The target is a HIT domain-containing protein from the DPANN group.

Target sequence: MKSDDIFCKLYDVWKRDGKVIFENDHAYSILSVTPATPGHAIVIAKDHVKCLEELRGIALEGFVDAIPSTSLAIQGIYNSNPENMVRFYQSLKENPPVPPSADLAIRMLQDRNLRIKPDTAYNVGINVGGYAGQLVDHLHAQLFPRREKGPGMVTAMEKLLQE

Starting minibinder sequence: GLPPSVQEFLRKNPELKRLLDQLPEEQRLQFLHAIIMFLENVDQVARARPGLRGEVERAKRRFARAVIAAVRKQLAKNQ

Predicted starting complex, target first:
């Protein structure tokens, strides 16, 4: 059942605009429009649920499956042609859904890792509840592909602080 | 409603709030999505790395200026 929340309303927009890189019956994913690192993605529940505890059975399975499936979708983008990732960030720079995305897209286009296919390793994080930093009451996961050993996804997020 | 952290960000940037309110709903939702995701991530940095709180606040101010400029450009295009 759809609700008035921003994430419920945006699925149709992202789908229409070709931004969805993976979906199943219960979840979809996009490449972030505020990327911290090349390939940064967001997995979003299709149902209006706030947290993991609200998912049961096939809905839980679908949301959880979307996480590794999104990693595979990113791998697929690179396997087809790494220039597809360049084109995504070029499009984000030239026609951002919001223009601050353009500045972050420029950073992605300048990132030495842009054309490097990520390893199969990735970080995934879900903020469940306000004390954990969940800002919107709509279940989503963030996914950060890795290209090298490193301290984790907070270090990827720190790149948003750069000028 | 908007999440409290987003409300506080908009309260600190009243021109942004005013401009967002002038956008057609679909455009406004896309701007709000970007604001939400940016804030969620930089707020997590501030919690994990308290010594970076100043840098997080500077990043938020830069982001706010970029969004304001962007909304103005979008509104002009909508004319």

Nothing here has been measured in a laboratory: all structures and all effects on binding are a model's predictions.

## Mutant 1: His33Phe

His33, in the binder's third helix, lies against the target's Phe7, Leu10 and Trp14. Replacing it with phenylalanine is predicted to stabilize the complex, and this mutant becomes the parent sequence, the one on which later mutants are built and against which they are judged.

Phe33 keeps those neighbors and also reaches the target's Ile30, Val33, Ile42 and Ile44. Together they form a hydrophobic pocket between a helix and nearby strands. Histidine's ring nitrogens need hydrogen-bond partners when buried, so an all-carbon ring probably suits these surroundings better.

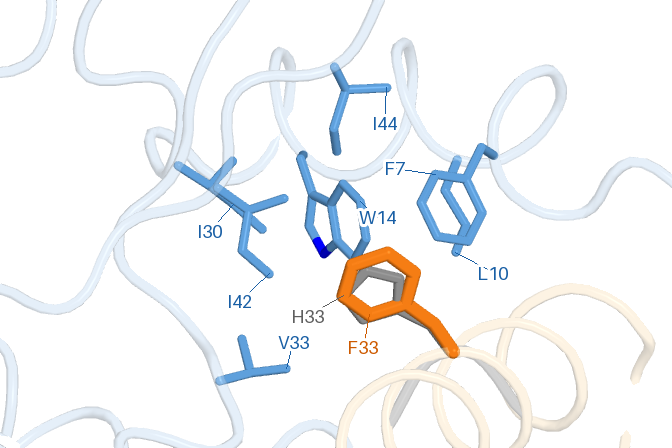
His33Phe among the target's Phe7, Leu10, Trp14, Ile30, Val33, Ile42 and Ile44, with the old side chain in gray, the new one in orange and target residues in blue. Here and below, any dashes link polar atoms that lie close in one sampled model; a bond that most other predictions lack is treated as absent in the text.

## Mutant 2: Leu29Ala and Ala34Pro

Both mutations fall in the binder's third helix, where Leu29 rests on the target's Ile6, Lys9 and Leu10, and Ala34 touches the target's Val98. The double mutant ranks far lower, and the parent sequence stays as it is.

The model cannot place this binder reliably, so there are no new contacts to explain the result. Alanine offers less hydrophobic surface than leucine, and proline lacks the backbone NH that helices use for hydrogen bonding, but neither can be singled out as the cause.

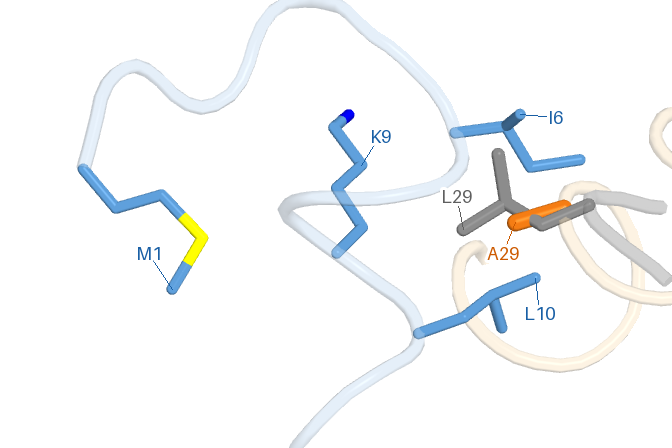
Leu29Ala beside the target's Met1, Ile6, Lys9 and Leu10.

## Mutant 3: Glu25Tyr, Leu29Thr and Glu55Asp

In the parent sequence, Glu25 forms a salt bridge with the target's Lys9, Leu29 covers the target's Ile6, Lys9 and Leu10, and Glu55, in the fourth helix, only grazes the target's Leu161. This combination is expected to be a much weaker binder and is dropped.

Tyr25 leans on Lys9 but cannot pair with its charge. Thr29 retains Ile6 and Leu10, Asp55 remains marginal, and the binder's Met37 loses touch with the target's Gln142. The missing salt bridge may contribute, as may the poorer helix-forming tendency of threonine and aspartate, though the effects cannot be separated.

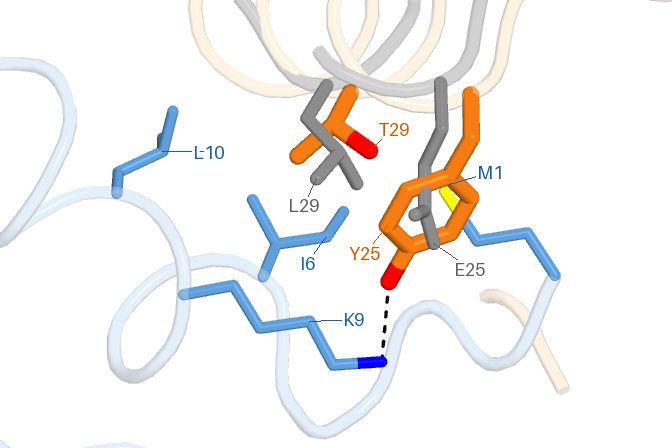
Leu29Thr and Glu25Tyr with the target's Met1, Ile6, Lys9 and Leu10.

## Mutant 4: Leu29Ala, Ala34Pro and Leu52Lys

The mutations of mutant 2 return, joined by one in the binder's fourth helix. Leu29 touches the target's Ile6, Lys9 and Leu10, Ala34 touches its Val98, and Leu52 lies against its Glu158 and Leu161. Together the three are predicted to improve binding, and all enter the parent sequence.

Ala29 still meets Ile6 and Leu10, Pro34 still meets Val98, and Lys52 forms a salt bridge with Glu158. The binder's Gln44 also gains a hydrogen bond to the backbone of the target's Ala132, while a few nonpolar contacts elsewhere lapse. Since only Leu52Lys distinguishes this mutant from mutant 2, it accounts for the turnaround, plausibly by putting a positive charge next to an acidic residue. Whether the other two mutations help or are merely tolerated is unknown.

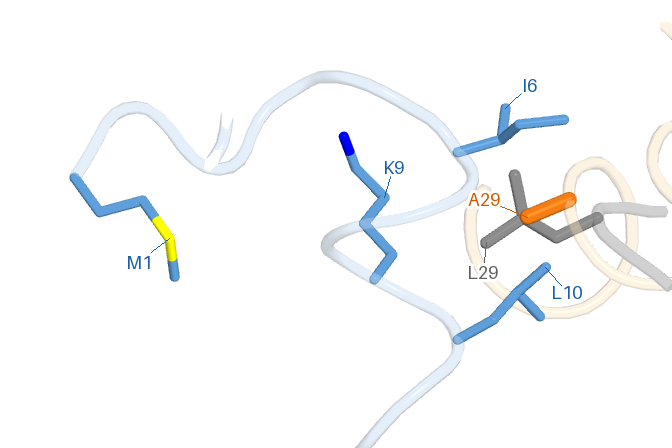
Leu29Ala next to the target's Met1, Ile6, Lys9 and Leu10.

## Mutant 5: Arg49Asp and Val56Tyr

Arg49, in the loop before the binder's fourth helix, hydrogen-bonds to the target's Thr155 and forms a salt bridge with its Glu158. Val56, within that helix, sits against the target's Leu161. Changing both is predicted to destabilize the complex severely, so neither mutation is kept.

No dependable binding arrangement emerges. Aspartate would bring a negative charge toward Glu158, and tyrosine may be too large for the space valine fills. Either could be responsible.

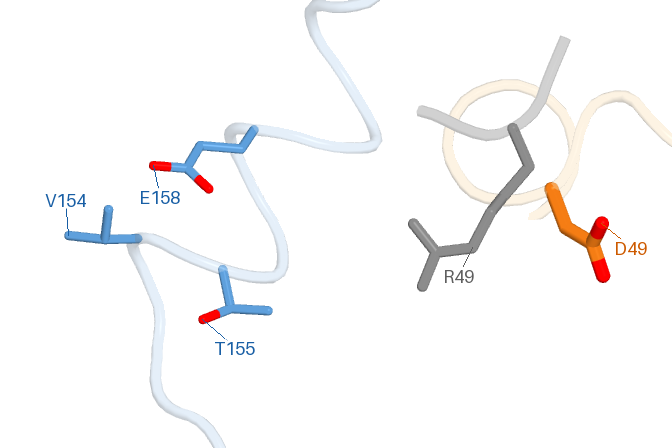
Arg49Asp near the target's Val154, Thr155 and Glu158.

## Mutant 6: Phe33His

This mutation restores the binder's original histidine where Phe33 now contacts the target's Phe7, Leu10, Trp14, Ile30, Val33 and Ile42. The mutant ranks far below the parent sequence, which keeps its phenylalanine.

With histidine back, the model no longer settles on how the two proteins fit together. Single mutations in both directions now agree, suggesting that a nonpolar ring in this pocket anchors the interface.

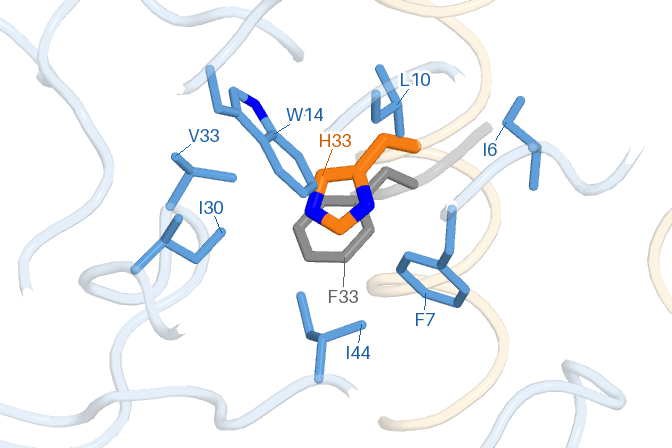
Phe33His surrounded by the target's Ile6, Phe7, Leu10, Trp14, Ile30, Val33 and Ile44.

## Mutant 7: Arg47His

Arg47, late in the binder's third helix, brushes the target's Gly130, Tyr131 and Gly133. Histidine here leaves predicted binding essentially unchanged, and the parent sequence retains arginine.

His47 makes no lasting contact with the target, so this position probably contributes little. The hydrogen bond from the binder's Arg49 to the target's Thr155 and the salt bridge from the binder's Lys52 to the target's Glu158 also disappear, a caution against giving too much weight to any one modelled contact.

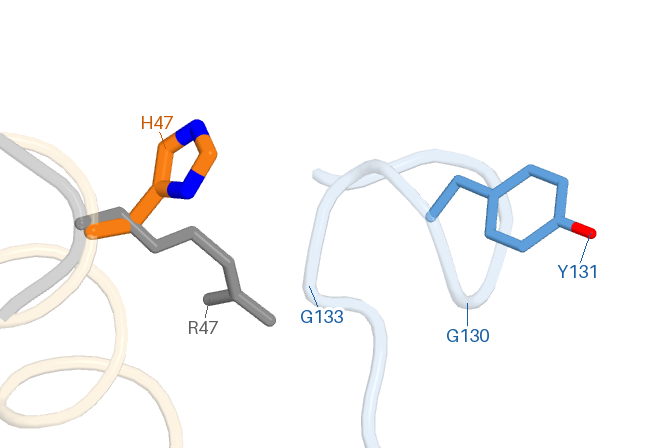
Arg47His alongside the target's Gly130, Tyr131 and Gly133.

## Mutant 8: Pro3Ser and Phe9Leu

Pro3, in the binder's N-terminal loop, rests on the target's Leu135 and Val136, while Phe9, in the first helix, has no consistent partner on the target. The pair is expected to make a stronger binder, and both mutations are carried forward.

Ser3 hydrogen-bonds to the target's Asp137, and Leu9 stays clear of the interface. Farther away, the binder's Phe33 regains the target's Ile44, and its Phe63 meets the target's Thr34. The new hydrogen bond is a plausible reason for the gain, but Leu9 could equally act through the binder's own packing.

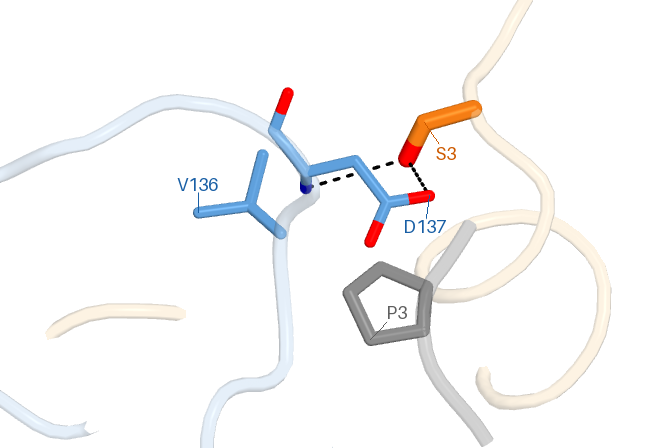
Pro3Ser with the target's Val136 and Asp137, the old binder superimposed on the new pose.

## Mutant 9: Ser3Asp

The binder's Ser3, which hydrogen-bonds to the target's Asp137, now becomes aspartate. This mutant ranks higher and takes over as the parent sequence.

Asp3 lies against the target's Leu135, and their backbones share a hydrogen bond. The binder's Gly1 now hydrogen-bonds to Asp137 and its Leu2 touches the target's Val136, although its Ser5 leaves Leu135. The benefit seems to come from a repositioned N-terminus that runs along the target's loop, since the new negative charge forms no salt bridge.

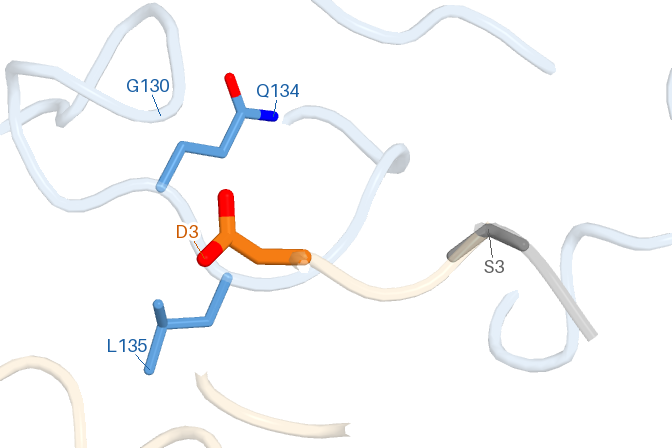
Ser3Asp with the target's Gly130, Gln134 and Leu135, the old binder superimposed on the new pose.

## Mutant 10: Gly1Met

The binder's Gly1 uses its backbone to hydrogen-bond with the target's Asp4 and Asp137. Methionine in its place is predicted to impair binding and is not adopted.

Met1 makes only glancing contact with Asp137, the hydrogen bonds are gone, and the binder's Leu2 comes away from the target's Val136. Having no side chain probably lets glycine bring the end of the chain close to these acidic residues.

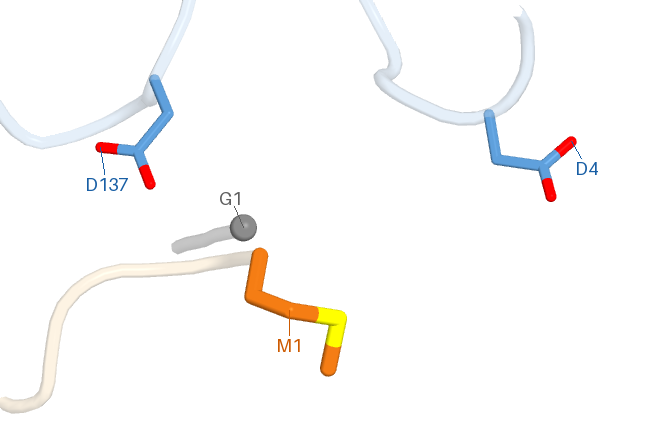
Gly1Met near the target's Asp4 and Asp137.

## Mutant 11: Leu2Asn, Leu32Ala and Glu40Phe

The binder's Leu2 touches the target's Val136, and in the third helix Leu32 touches the target's Ile6. Glu40, in the same helix, lies against the target's Leu135 and hydrogen-bonds both to that residue's backbone and to the target's His140. The triple mutant is expected to be a far weaker binder, leaving the parent sequence unchanged.

Its position on the target is too uncertain to inspect. Phenylalanine cannot make glutamate's hydrogen bonds, and replacing the leucines removes hydrophobic surface, so the damage may be shared.

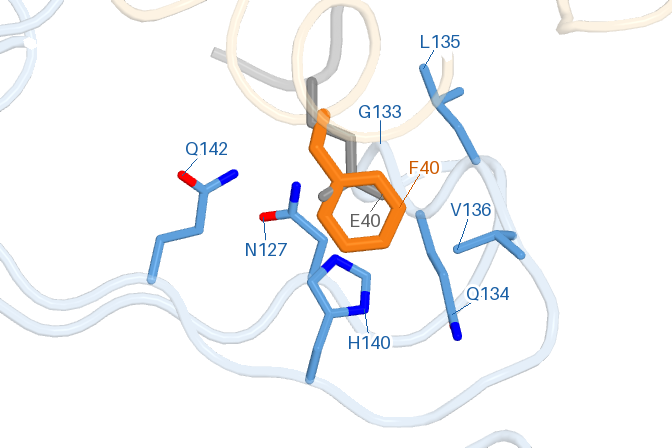
Glu40Phe with the target's Asn127, Gly133, Gln134, Leu135, Val136, His140 and Gln142, the mutant overlaid on the earlier design's pose.

## Mutant 12: Glu55Phe

Glu55, in the binder's fourth helix, lies against the target's Leu161 in the current parent sequence. Phenylalanine here is predicted to destabilize the complex greatly, and glutamate stays.

Despite the nearby leucine, Phe55 finds no steady partner. Distant contacts suffer too: the binder's Phe31 loses the target's Val98, and its Phe33 loses the target's Ile44. The bulky ring may shift how the binder sits, but the contacts do not explain so large an effect.

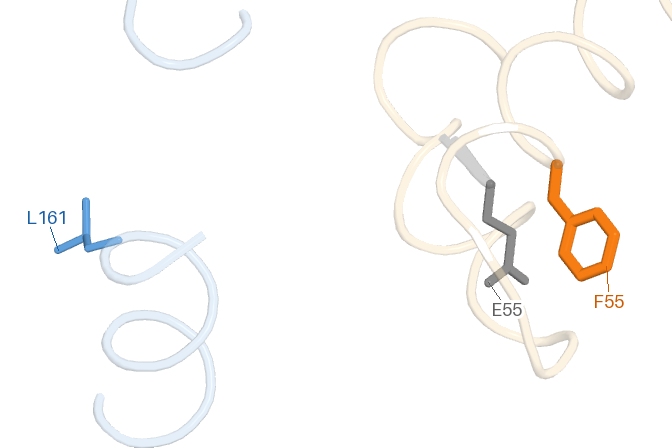
Glu55Phe beside the target's Leu161.

## Mutant 13: Phe31Leu and Ala59Thr

Phe31, in the binder's third helix, contacts the target's Val98, and Ala59, in the fourth, contacts the target's Leu161. With both mutated, the design ranks much lower and is set aside.

Leu31 only skims the target's Pro97 and Val98, and Thr59 no longer holds Leu161. Although some contacts appear elsewhere, the binder's Phe33, Ile36 and Phe38 lose the target's Ile44, Phe7 and Leu160, respectively. Leucine may lack the ring's reach, or branched, polar threonine may fit poorly where alanine sat.

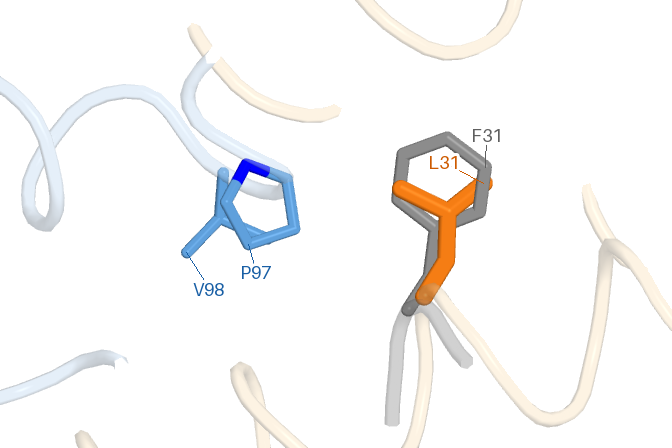
Phe31Leu next to the target's Pro97 and Val98.

## Mutant 14: Ala70Val

Ala70, in the binder's fourth helix, sits against the target's Pro99. Enlarging it to valine is predicted to impair binding sharply, so the parent sequence keeps alanine.

Val70 still touches Pro99, but its surroundings rearrange. The binder's Phe38 moves from the target's Leu160 to Pro100, its Phe31 loses the target's Val98, and its Ile36 loses the target's Phe7. Valine's extra bulk may push a close-fitting surface out of alignment.

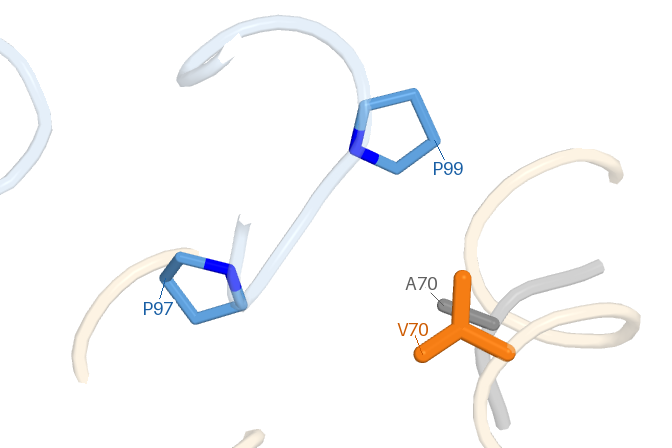
Ala70Val with the target's Pro97 and Pro99.

## Mutant 15: Ala29Ser, Arg62His and Phe63Leu

The binder's Ala29 touches the target's Ile6 and Leu10. In the fourth helix, Arg62 hydrogen-bonds to the backbone of the target's Leu161 and lies along its Glu163, while Phe63 contacts the target's Thr34 and Pro100. A much weaker binder is expected from these mutations, and none is retained.

Ser29 keeps the same neighbors, His62 loses its hold on the target, and Leu63 trades Thr34 for the target's Val98. The binder's Phe31, Phe33 and Ile36 also shed contacts. Histidine's shorter reach is a reasonable suspect, but the smaller side chain at 63 or the hydroxyl at 29 could also matter.

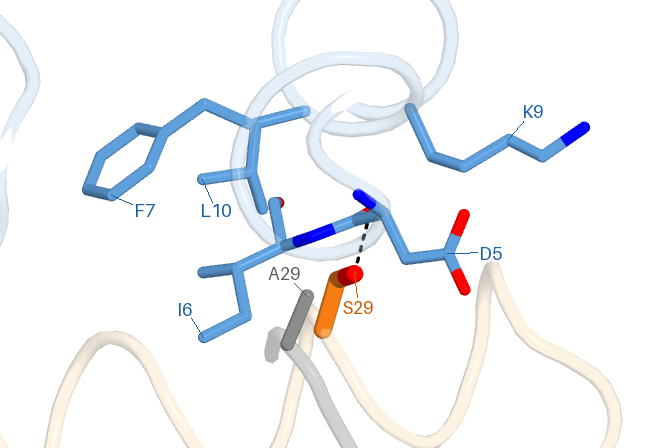
Ala29Ser among the target's Asp5, Ile6, Phe7, Lys9 and Leu10.

## Mutant 16: Arg49Lys

The binder's Arg49 lies against the target's Val154 and Glu158, forming a hydrogen bond with its Thr155 and a salt bridge with Glu158. The lysine mutant ranks about level with the parent sequence and does not replace it.

Lys49 gives up Val154 but preserves both polar interactions. A long, positively charged side chain appears to be enough here, which fits the idea that aspartate was a liability in mutant 5.

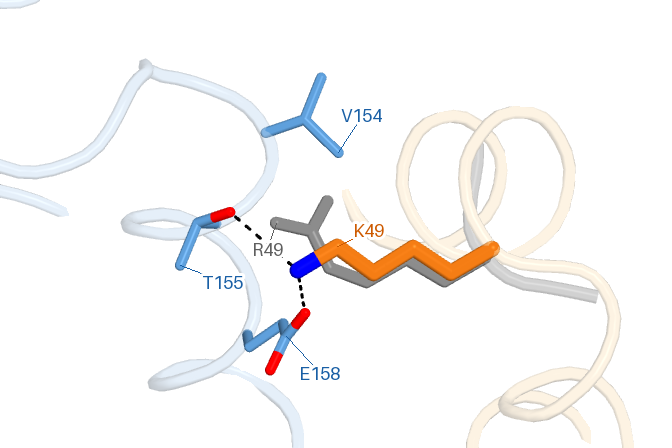
Arg49Lys with the target's Val154, Thr155 and Glu158.

## The final design and what the target wants

The best design is mutant 9, which carries Pro3Asp, Phe9Leu, Leu29Ala, His33Phe, Ala34Pro and Leu52Lys. It ranks far above the starting sequence, and its interface is predicted with confidence.

Final sequence: GLDPSVQELLRKNPELKRLLDQLPEEQRAQFLFPIIMFLENVDQVARARPGKRGEVERAKRRFARAVIAAVRKQLAKNQ

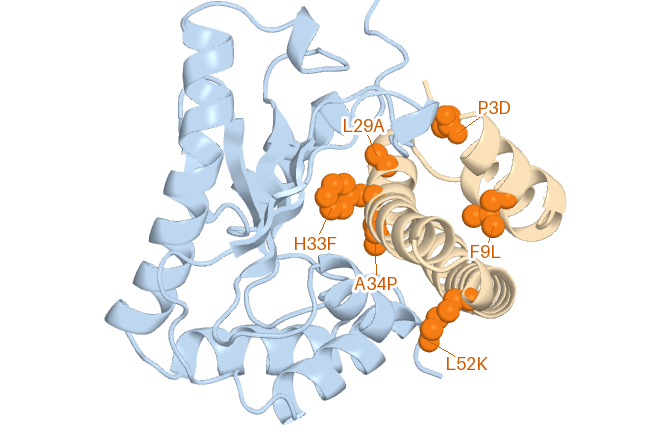
The whole final complex, with the target in pale blue, the binder in pale orange and side chains that differ from the start as orange spheres.

The predictions most clearly favor a nonpolar aromatic ring at binder position 33, filling the pocket lined by the target's Phe7, Leu10, Trp14, Ile30, Ile42 and Ile44. They also favor positive charge facing the target's Glu158, with lysine at binder position 52 and arginine or lysine at 49. At the binder's N-terminus, Gly1 and Asp3 are preferred, apparently because they let the backbone pair with the target's loop from Leu135 to Asp137.

The binder's Glu25, Glu40 and Arg62 supply modelled polar contacts, and its Phe31, Leu32, Val56, Ala59 and Phe63 supply nonpolar ones. These look worth keeping, although each was changed only alongside other mutations. Position 47 tolerates histidine in place of arginine.

The predictions argue against histidine at binder position 33, methionine at 1, phenylalanine at 55 and valine at 70, and more tentatively against an acidic residue at 49. Added hydrophobic bulk is favored where a pocket can receive it, while at the edges of this interface it tends to cost contacts elsewhere.